Designing an antibody Fv against pseudoazurin

A methionine sits beside a proline in a helix on the surface of pseudoazurin from Campylobacterales, offering a flexible, nonpolar side chain among loops and charged residues. This protein is our target, and the binder is an antibody Fv made of VH and VL chains. All structures and binding effects described here are computed, and none is measured.

Target sequence: MTTKNLLALAFLAACSLAFAKDYEIKMLNKGAEGPMVFEPAFVHIQPGDTITFVATDPTHNARSVVIPAGAEKFQTPQTMMRNKGEKFTIKPNKEGVYVYECIPHTPMGMVGIFQVGKATNAAAINDGIFKQPKAKERLNKYIQQIKK

Starting Fv: VH: DVQLQESGPSLVKPSQTLSLTCSVTGDSITSQYWSWIRKFPGNRLEYMGYVDDDGDSFYNPSLKSRISITRDTSKNQYYLDLNSVTTEDTATYYCANYLIFYWGQGTLVTVSA VL: DIVLTQSPATLSVTPGNSVSLSCRASQSVDGYLHWYQQKSHESPRLLIKYADMLESGIPSRFSGSGSGTDFTLSINSVETEDFGMYFCQQSKLFPTTFGGGTKLEIK

Here is the predicted structure of the unmutated complex.
């Protein structure tokens, strides 16, 4: 999706409040940041938007670890997404910051953040969420992108 | 294909440091995490630790401060040092990737006087 | 550490018959359980990953099942090349741990 398409969707949202945007997050064995990554690892969405996890490389999952008060937990339905290109879509409507992980690859730093609207729970978001050093290191980079 | 090859001495005396090299071909050592595993006489396997893509190392608590895992990115190699060995450290030593889906062929190290 | 208990310790089978090997975890490992074969003087070979995913190049007579604490490796119509040691390994909790193995012998 191009920046022009993002800008056009944001402008049209003022005219059509029912129009939602989907944000794809790729699950990769190797990405720009190194092995075992979600790309993008941070995304800011609005209530009503969706997030789609894509098993660009198979044998990954995604599970919420920290969610805003009143939000629903999420986890991909299988232990591991098995097929290349397999998708799992969520609609996180509660405002706040969501931290998630790939369970078997968290030791390798496979973690991510998305923000829905305002960062209502920003004070709860810190590297203590994970015990593993690589996950802490990557999470700290993504925390810097939270919009306050 | 990724290939892993262990090298080092086959005999080490008690109280010395056991030092092994793993040579990696078919992939850059910085593209994955890399592990050491050993198999004792009697078929017990023990995970020893790993080195990550930034060169930081993490160890099985059972080995306490005796273990060091390091790497040399220019040689595409990573290393095991196990200090103060005893006869109980006699084992076949394997290098492997972090997920343990690829194994080297293993090298038997005997610790005896 | 999570303890993996494999049974039986030794299993004798006539080629052509089917067998099942058990791995039991001391606490739930969800589906993060893997199976290896190791023949004499060889390194371990991955057979099954994540409880039931057959590794590429492994014959379809091998299959895995289970979740949580109880896992099974099944071999349908055992062939003479199948004898050796079989290990399970959990990857849910660091440090990863292995079972004590099952020796599969040709009767």
């Amino acid at each position: 999706m191009t920046t022009k398409n993002l800008l056009a969707l944001a402008f049209l949202a003022a005219c059509s409040l029912a129009f939602a945007k989907d944000y794809e997050i790729k699950m990769l064995n190797k990405g720009a940041e190194g092995p075992m990554v979600f790309e993008p690892a941070f995304v800011h969405i609005q209530p009503g938007d969706t997030i789609t996890f894509v098993a660009t490389d198979p044998t990954h999952n995604a599970r919420s670890v920290v969610i805003p008060a009143g939000a629903e937990k999420f986890q991909t339905p299988q232990t591991m997404m098995r097929n290349k290109g397999e998708k799992f879509t969520i609609k996180p409507n509660k405002e706040g910051v969501y931290v998630y992980e790939c369970i078997p690859h968290t030791p390798m730093g496979m973690v991510g953040i998305f923000q829905v609207g305002k960062a209502t729970n920003a004070a709860a978001i810190n590297d203590g969420i994970f015990k593993q050093p690589k996950a802490k290191e990557r999470l700290n980079k993504y925390i810097q992108q939270i919009k306050k | 294909d990724v290939q892993l090859q262990e090298s080092g001495p086959s005999l080490v005396k008690p109280s010395q440091t056991l030092s092994l090299t793993c040579s990696v071909t078919g992939d850059s050592i910085t593209s994955q995490y890399w592990s050491w595993i050993r198999k004792f006489p009697g078929n017990r396997l023990e995970y020893m630790g790993y080195v990550d893509d930034d060169g930081d190392s993490f160890y099985n608590p059972s080995l306490k401060s005796r273990i060091s895992i390091t790497r040399d990115t220019s040689k595409n190699q990573y290393y095991l040092d196990l200090n103060s060995v005893t006869t109980e450290d006699t084992a076949t030593y394997y290098c492997a990737n972090y997920l343990i889906f690829y194994w080297g062929q293993g090298t038997l190290v005997t610790v005896s006087a | 550490d999570i303890v993996l208990t494999q049974s039986p310790a030794t299993l004798s089978v006539t080629p052509g018959n089917s067998v099942s090997l058990s791995c039991r975890a001391s606490q739930s490992v969800d589906g993060y359980l893997h199976w290896y074969q190791q023949k004499s003087h060889e390194s371990p070979r991955l057979l099954i990953k994540y409880a039931d995913m057959l590794e590429s190049g492994i014959p379809s007579r091998f299959s895995g099942s289970g979740s949580g604490t109880d896992f099974t490796l099944s071999i349908n119509s055992v062939e003479t090349e199948d004898f050796g040691m079989y290990f399970c390994q959990q990857s849910k909790l660091f440090p990863t741990t292995f079972g004590g193995g099952t020796k599969l012998e040709i009767k």

Numbering runs sequentially along each chain and follows no antibody scheme. Binder residues carry a VH or VL label, and unlabelled residues, such as that methionine, Met108, belong to the target. Each mutant is made from and compared with the template, the best design so far.

What happens with VH Phe58Leu, in CDR-H2?

Prediction: Binding is about the same, and the template stays. The phenylalanine ring rests against Pro133, whereas leucine makes no lasting contact. That ring contact seems to contribute little in the starting design.

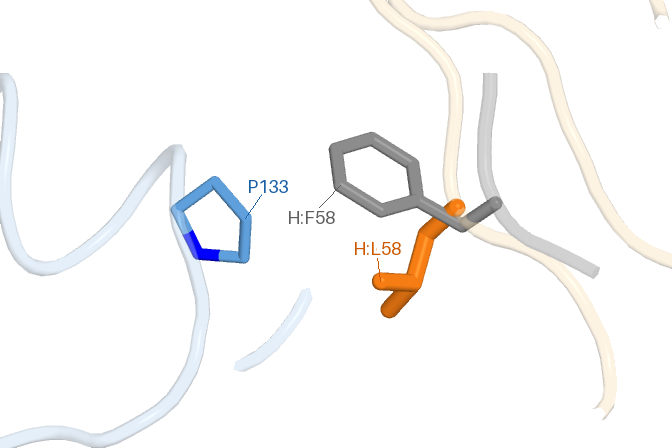
VH Phe58Leu beside Pro133, with the old side chain gray, the new one orange and the target blue. Dashes in these pictures mark polar contacts in a single prediction; the text goes by what most predictions agree on, which may be fewer bonds.

How does VH Ser31Val, in CDR-H1, fare?

Prediction: This mutant is predicted to bind worse and is set aside. Serine fits against Lys30, while valine only grazes Lys30 and Pro35. A small polar side chain may suit the lysine's surroundings better than a branched, nonpolar one.

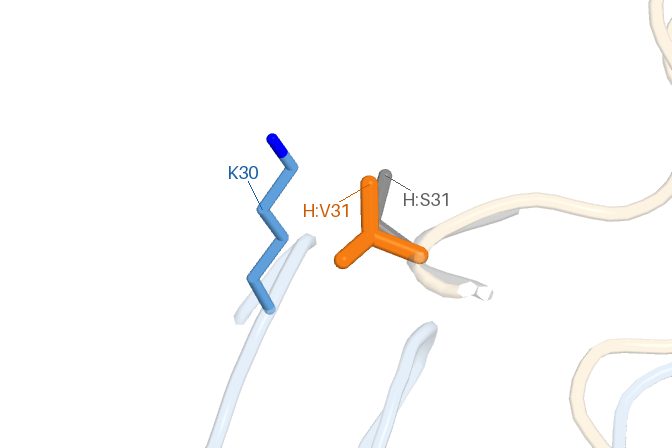
VH Ser31Val with target Lys30.

What does VH Tyr98Ile do in CDR-H3?

Prediction: The mutant is predicted to bind better and becomes the template. Tyrosine lies against Pro107 and Met108, but isoleucine has no stable target contact. The gains appear elsewhere: VH Leu99 now meets Met36 and Met108, and VL Lys49 meets Thr59, although VH Phe58 leaves Pro133. Removing the ring plausibly lets the neighboring leucine settle against the methionines, a good hydrophobic match.

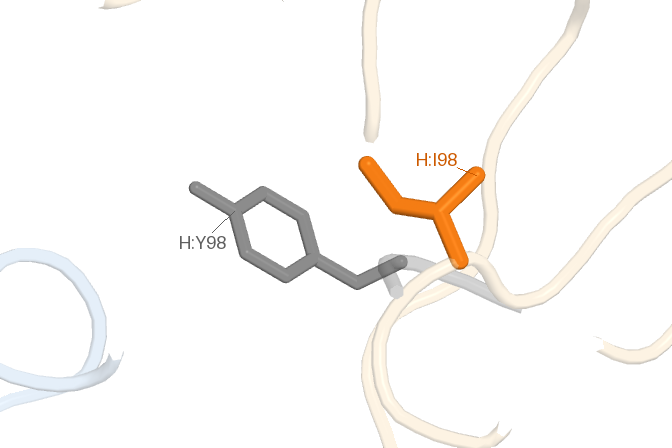
VH Tyr98Ile, with the old binder overlaid on the new pose.

What follows from VH Ser31Met + VH Asp52Tyr + VL Met53Leu?

Prediction: Far worse binding is predicted, so the template stands. In the template, VH Ser31 touches Lys30, VL Met53 in CDR-L2 lies against Thr59 and Arg82, and VH Asp52 in CDR-H2 has no regular partner. The mutant cannot be placed reliably on the target, so its contacts offer no explanation.

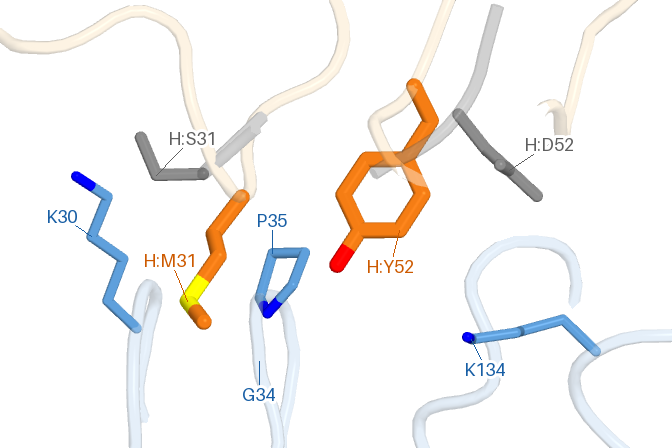
VH Ser31Met + VH Asp52Tyr with target Lys30, Gly34, Pro35 and Lys134.

How does binding respond to VH Gln32Ser, in CDR-H1?

Prediction: It is essentially unchanged, and the template is kept. Glutamine brushes Asn29, and serine brushes Pro35. Trading one marginal contact for another appears to matter little.

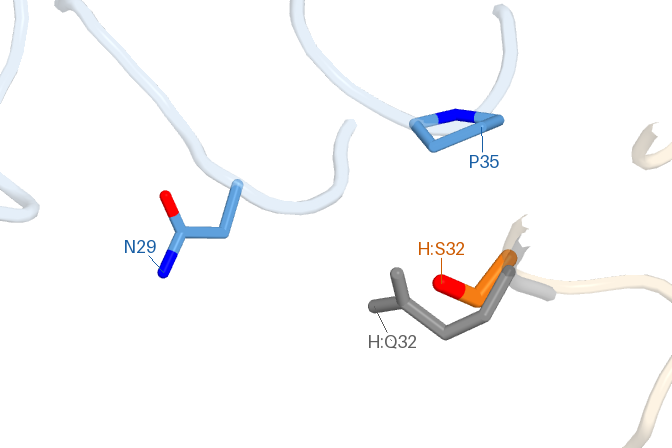
VH Gln32Ser with target Asn29 and Pro35.

What about VH Gln32Asp + VH Tyr33Val + VL Asp52Asn?

Prediction: The mutant is expected to bind about as well as the template and is not adopted. VH Asp32 loses the faint touch on Asn29. Next to it, VH Val33 still meets Met108 but gives up the tyrosine's Pro35 contact and hydrogen bond to the Met108 backbone. In CDR-L2, VL Asn52 replaces a salt bridge to Arg82 with a hydrogen bond. Elsewhere, VH Phe58 regains Pro133 and VL Lys49 leaves Thr59. Gains and losses may be cancelling.

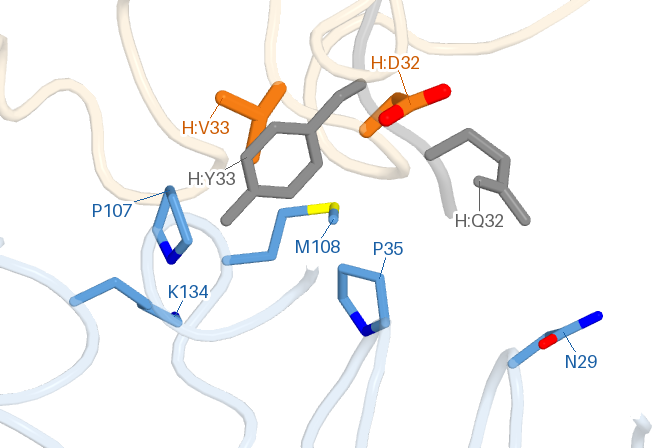
VH Gln32Asp + VH Tyr33Val with target Asn29, Pro35, Pro107 and Met108.

Where does VH Gln32Gly + VH Asp52Leu + VH Asp53Tyr lead?

Prediction: This combination is predicted to bind far worse and is dropped. VH Gly32 skims Pro35 and Met108, and VH Leu52 reaches Met108 and Lys134. VH Tyr53 keeps the aspartate's Pro35 contact and loses its salt bridge to Lys134, instead lying against Met108 and hydrogen bonding to that residue's backbone and to Arg138.

The Fv shifts, bringing VH Leu99 to His105 but separating VH Asp27 and VH Ser31 from Lys30, and VH Tyr33 from Pro35. The new contacts apparently fail to pay for the rearrangement, though no single mutation can be blamed.

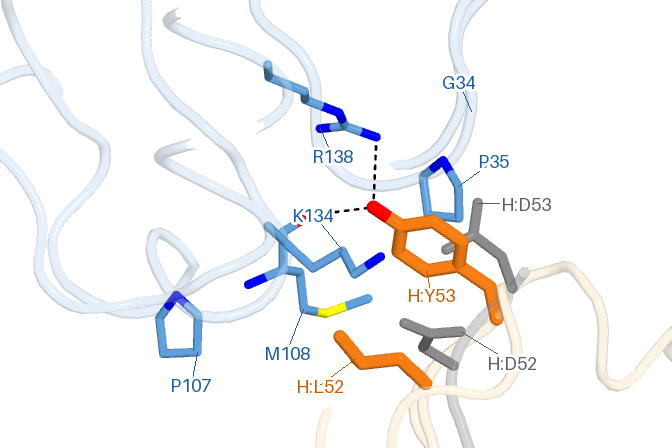
VH Asp52Leu + VH Asp53Tyr with target Pro35, Met108, Lys134 and Arg138.

What does VH Tyr33Val do alone?

Prediction: Better binding is predicted, and this mutant becomes the template. Valine keeps the contact with Pro35 but loses both the packing and the backbone hydrogen bond at Met108. VH Tyr50, in CDR-H2, now lies against that methionine. The smaller side chain may make room for this exchange, which is not seen in the earlier combination containing VH Val33.

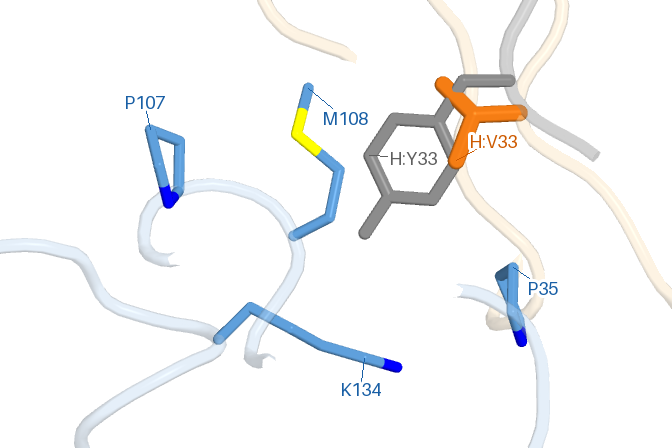
VH Tyr33Val with target Pro35, Pro107, Met108 and Lys134.

How does VH Ser31Thr + VH Asp54Gln + VL Tyr50Arg compare?

Prediction: It is predicted to bind much worse, and the template stays. Before mutation, VH Ser31 touches Lys30, VH Asp54 in CDR-H2 pairs with Lys134 near the like-charged Glu137, and VL Tyr50 in CDR-L2 covers Thr59 and Met80. Removing a salt bridge or putting a charge beside Met80 could be costly, but without a trustworthy model of the mutant complex these remain guesses.

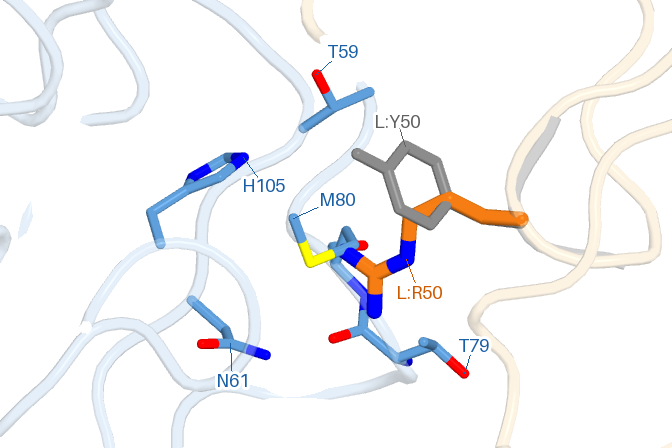
VL Tyr50Arg overlaid on the template's pose, with target Thr59, Asn61, Thr79, Met80 and His105.

What comes of VH Val33Tyr + VH Asp53Tyr + VL Lys92Tyr?

Prediction: The mutant is predicted to bind better, and all three mutations enter the template. Where valine meets only Pro35, the restored VH Tyr33 also lies against Met108 and hydrogen bonds to its backbone. VH Tyr53 stays on Pro35, trades the Lys134 salt bridge for packing against that lysine, and hydrogen bonds to Arg138 and the Glu33 backbone. In CDR-L3, VL Tyr92 reaches Ile103, whereas the lysine has no steady partner.

The Fv moves as well. VH Tyr50 leaves Met108 to rest on Pro107 and hydrogen bond to its backbone, VH Asp56 meets Pro133, and VH Asp27 and VH Ser31 release Lys30. Tyrosine plausibly suits this mix of nonpolar side chains and exposed backbone, but the credit belongs to the whole set. VH Asp53Tyr also appears in a far worse mutant, so context seems to matter.

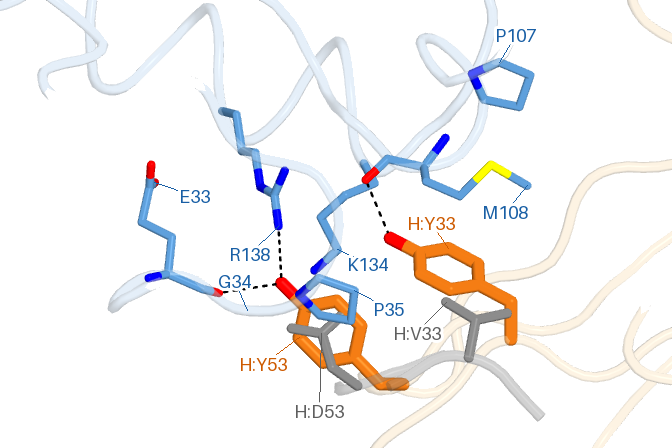
VH Val33Tyr + VH Asp53Tyr with target Glu33, Pro35, Met108, Lys134 and Arg138.

What is the effect of VH Phe58Thr?

Prediction: Computed binding is far worse, so phenylalanine stays. In this template its ring spans Lys131, Gln132 and Pro133, and threonine holds none of them. The Fv shifts, and the backbone hydrogen bonds from VH Tyr50 to Pro107 and VH Tyr53 to Glu33 disappear, while salt bridges form to Lys30 and Lys134. The contrast with the neutral leucine mutant may reflect the ring's broader footing in this pose, or threonine's smaller, more polar side chain.

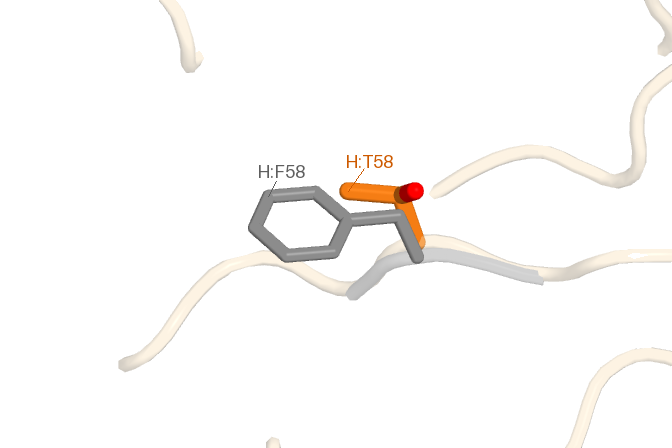
VH Phe58Thr, with the old binder overlaid on the new pose.

What happens with VH Asp54His + VL Tyr32Phe + VL Tyr92Phe?

Prediction: This mutant is predicted to bind far worse and is discarded. In the template, VH Asp54 pairs with Lys134 and VL Tyr92 touches Ile103. VL Tyr32, in CDR-L1, nestles against Thr59, Met80 and Pro104 and hydrogen bonds to the Thr59 backbone. The lost charge and hydroxyls may matter, but no dependable pose emerges to show how.

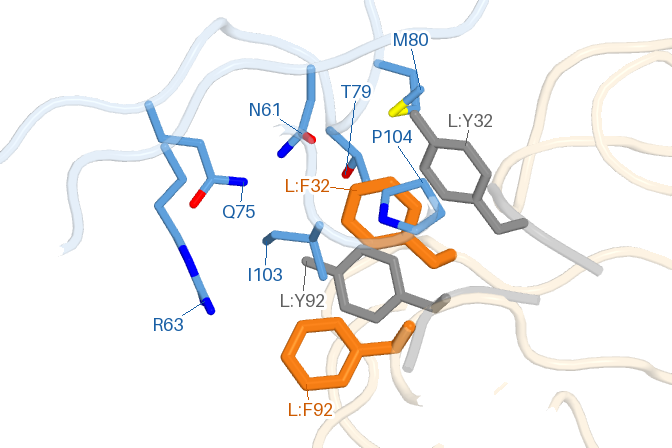
VL Tyr32Phe + VL Tyr92Phe with target Asn61, Thr79, Met80, Ile103 and Pro104.

How does VH Tyr50Phe fare?

Prediction: Much worse binding is expected, and the template is retained. Tyrosine rests on Pro107 and hydrogen bonds to its backbone, while phenylalanine, lacking only the hydroxyl, makes no lasting contact. VH Tyr53 also loses Glu33, VH Asp56 loses Pro133 and VH Phe58 loses Lys131, though VH Asp52 gains a salt bridge to Lys134. The hydroxyl probably helps hold the whole CDR-H2 loop against the target.

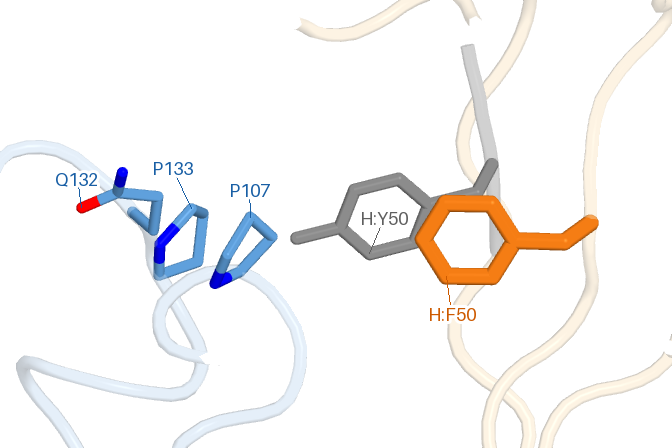
VH Tyr50Phe with target Pro107, Gln132 and Pro133.

What follows from VH Leu99Gln + VL Tyr50Gly + VL Tyr92Phe?

Prediction: The combination is predicted to bind far worse, leaving the template in place. VH Gln99 keeps Met108 but exchanges Met36 for His105. VL Gly50 loses Thr59 and scarcely reaches Met80, while VL Phe92 still meets Ile103. The Fv shifts, regaining Lys30 and losing the backbone bonds to Pro107 and Glu33. Poorer hydrophobic cover for the methionines is a plausible cause, although the mutations are not separated.

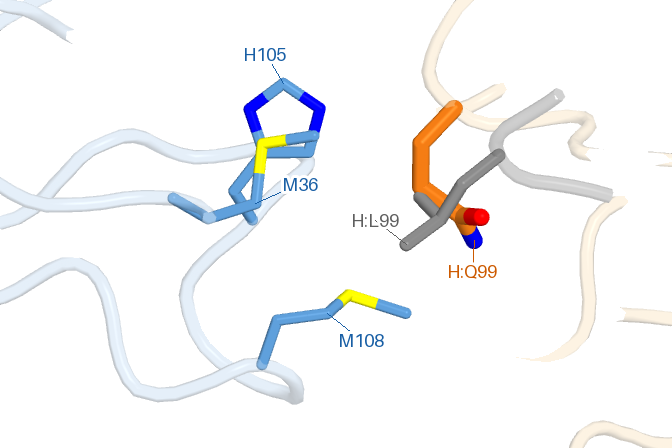
VH Leu99Gln with target Met36, His105 and Met108.

What does VL Asp30Leu + VL Gly31Glu + VL Tyr92Ile do?

Prediction: Modelled binding is far worse, and the template stands. In CDR-L1, VL Leu30 gives up the aspartate's contact with Thr79 and only grazes Ile103, while VL Glu31 swaps a faint touch on Met80 for one on Gln78. VL Ile92 loses hold of Ile103. Again the Fv moves, gaining salt bridges to Lys30 and Lys134 but losing the backbone bonds to Pro107 and Glu33. This suggests that VL contacts help position VH.

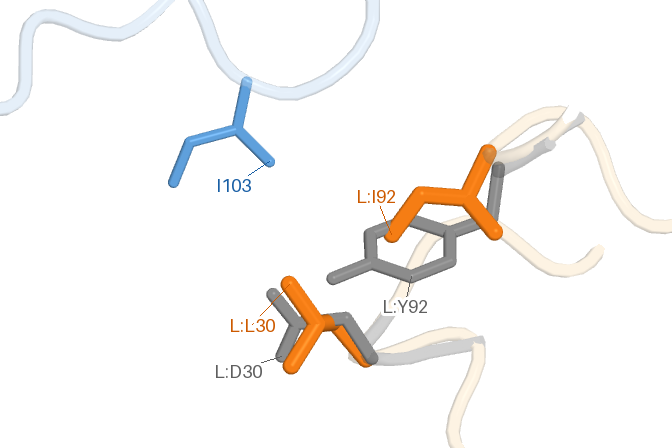
VL Asp30Leu + VL Tyr92Ile with target Ile103, the old binder overlaid on the new pose.

The best design overall carries VH Asp53Tyr + VH Tyr98Ile + VL Lys92Tyr, with VH Tyr33 back in its original form. It is predicted to bind far better than the starting Fv, and its interface is modelled with confidence.

Final Fv: VH: DVQLQESGPSLVKPSQTLSLTCSVTGDSITSQYWSWIRKFPGNRLEYMGYVDYDGDSFYNPSLKSRISITRDTSKNQYYLDLNSVTTEDTATYYCANILIFYWGQGTLVTVSA VL: DIVLTQSPATLSVTPGNSVSLSCRASQSVDGYLHWYQQKSHESPRLLIKYADMLESGIPSRFSGSGSGTDFTLSINSVETEDFGMYFCQQSYLFPTTFGGGTKLEIK

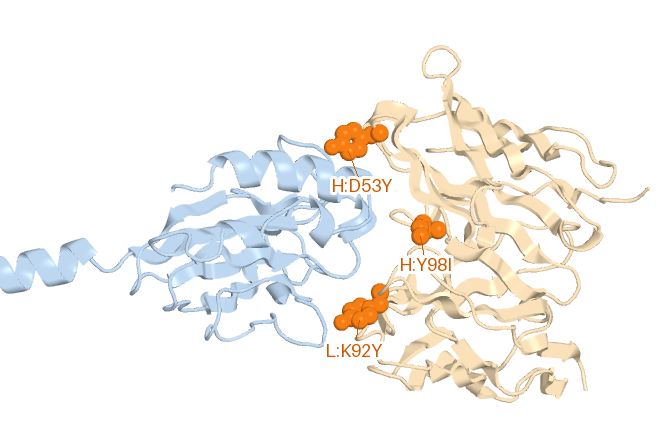
The whole final complex, with the target pale blue, the binder pale orange and side chains that differ from the start as orange spheres.

The predictions favor nonpolar cover for the target's methionines and prolines, combined with hydrogen bonds to its backbone. Single mutations give the clearest support to tyrosine at VH 50 for Pro107, phenylalanine at VH 58 for Lys131 through Pro133 in the final pose, and isoleucine over tyrosine at VH 98, beside a VH Leu99 that covers Met36 and Met108. Tyrosines at VH 33, VH 53 and VL 92 are favored as a group. With less direct evidence, VL Tyr32 and VL Tyr50 suit Thr59 and Met80, and the acidic VH Asp54 and VL Asp52 suit Lys134 and Arg82, respectively.

The predictions argue against removing the VH Tyr50 hydroxyl, replacing well-seated rings or VH Leu99 with small or polar residues, and placing valine at VH 31. They also disfavor gaining salt bridges to Lys30 or Lys134 at the expense of the backbone hydrogen bonds to Pro107 and Glu33.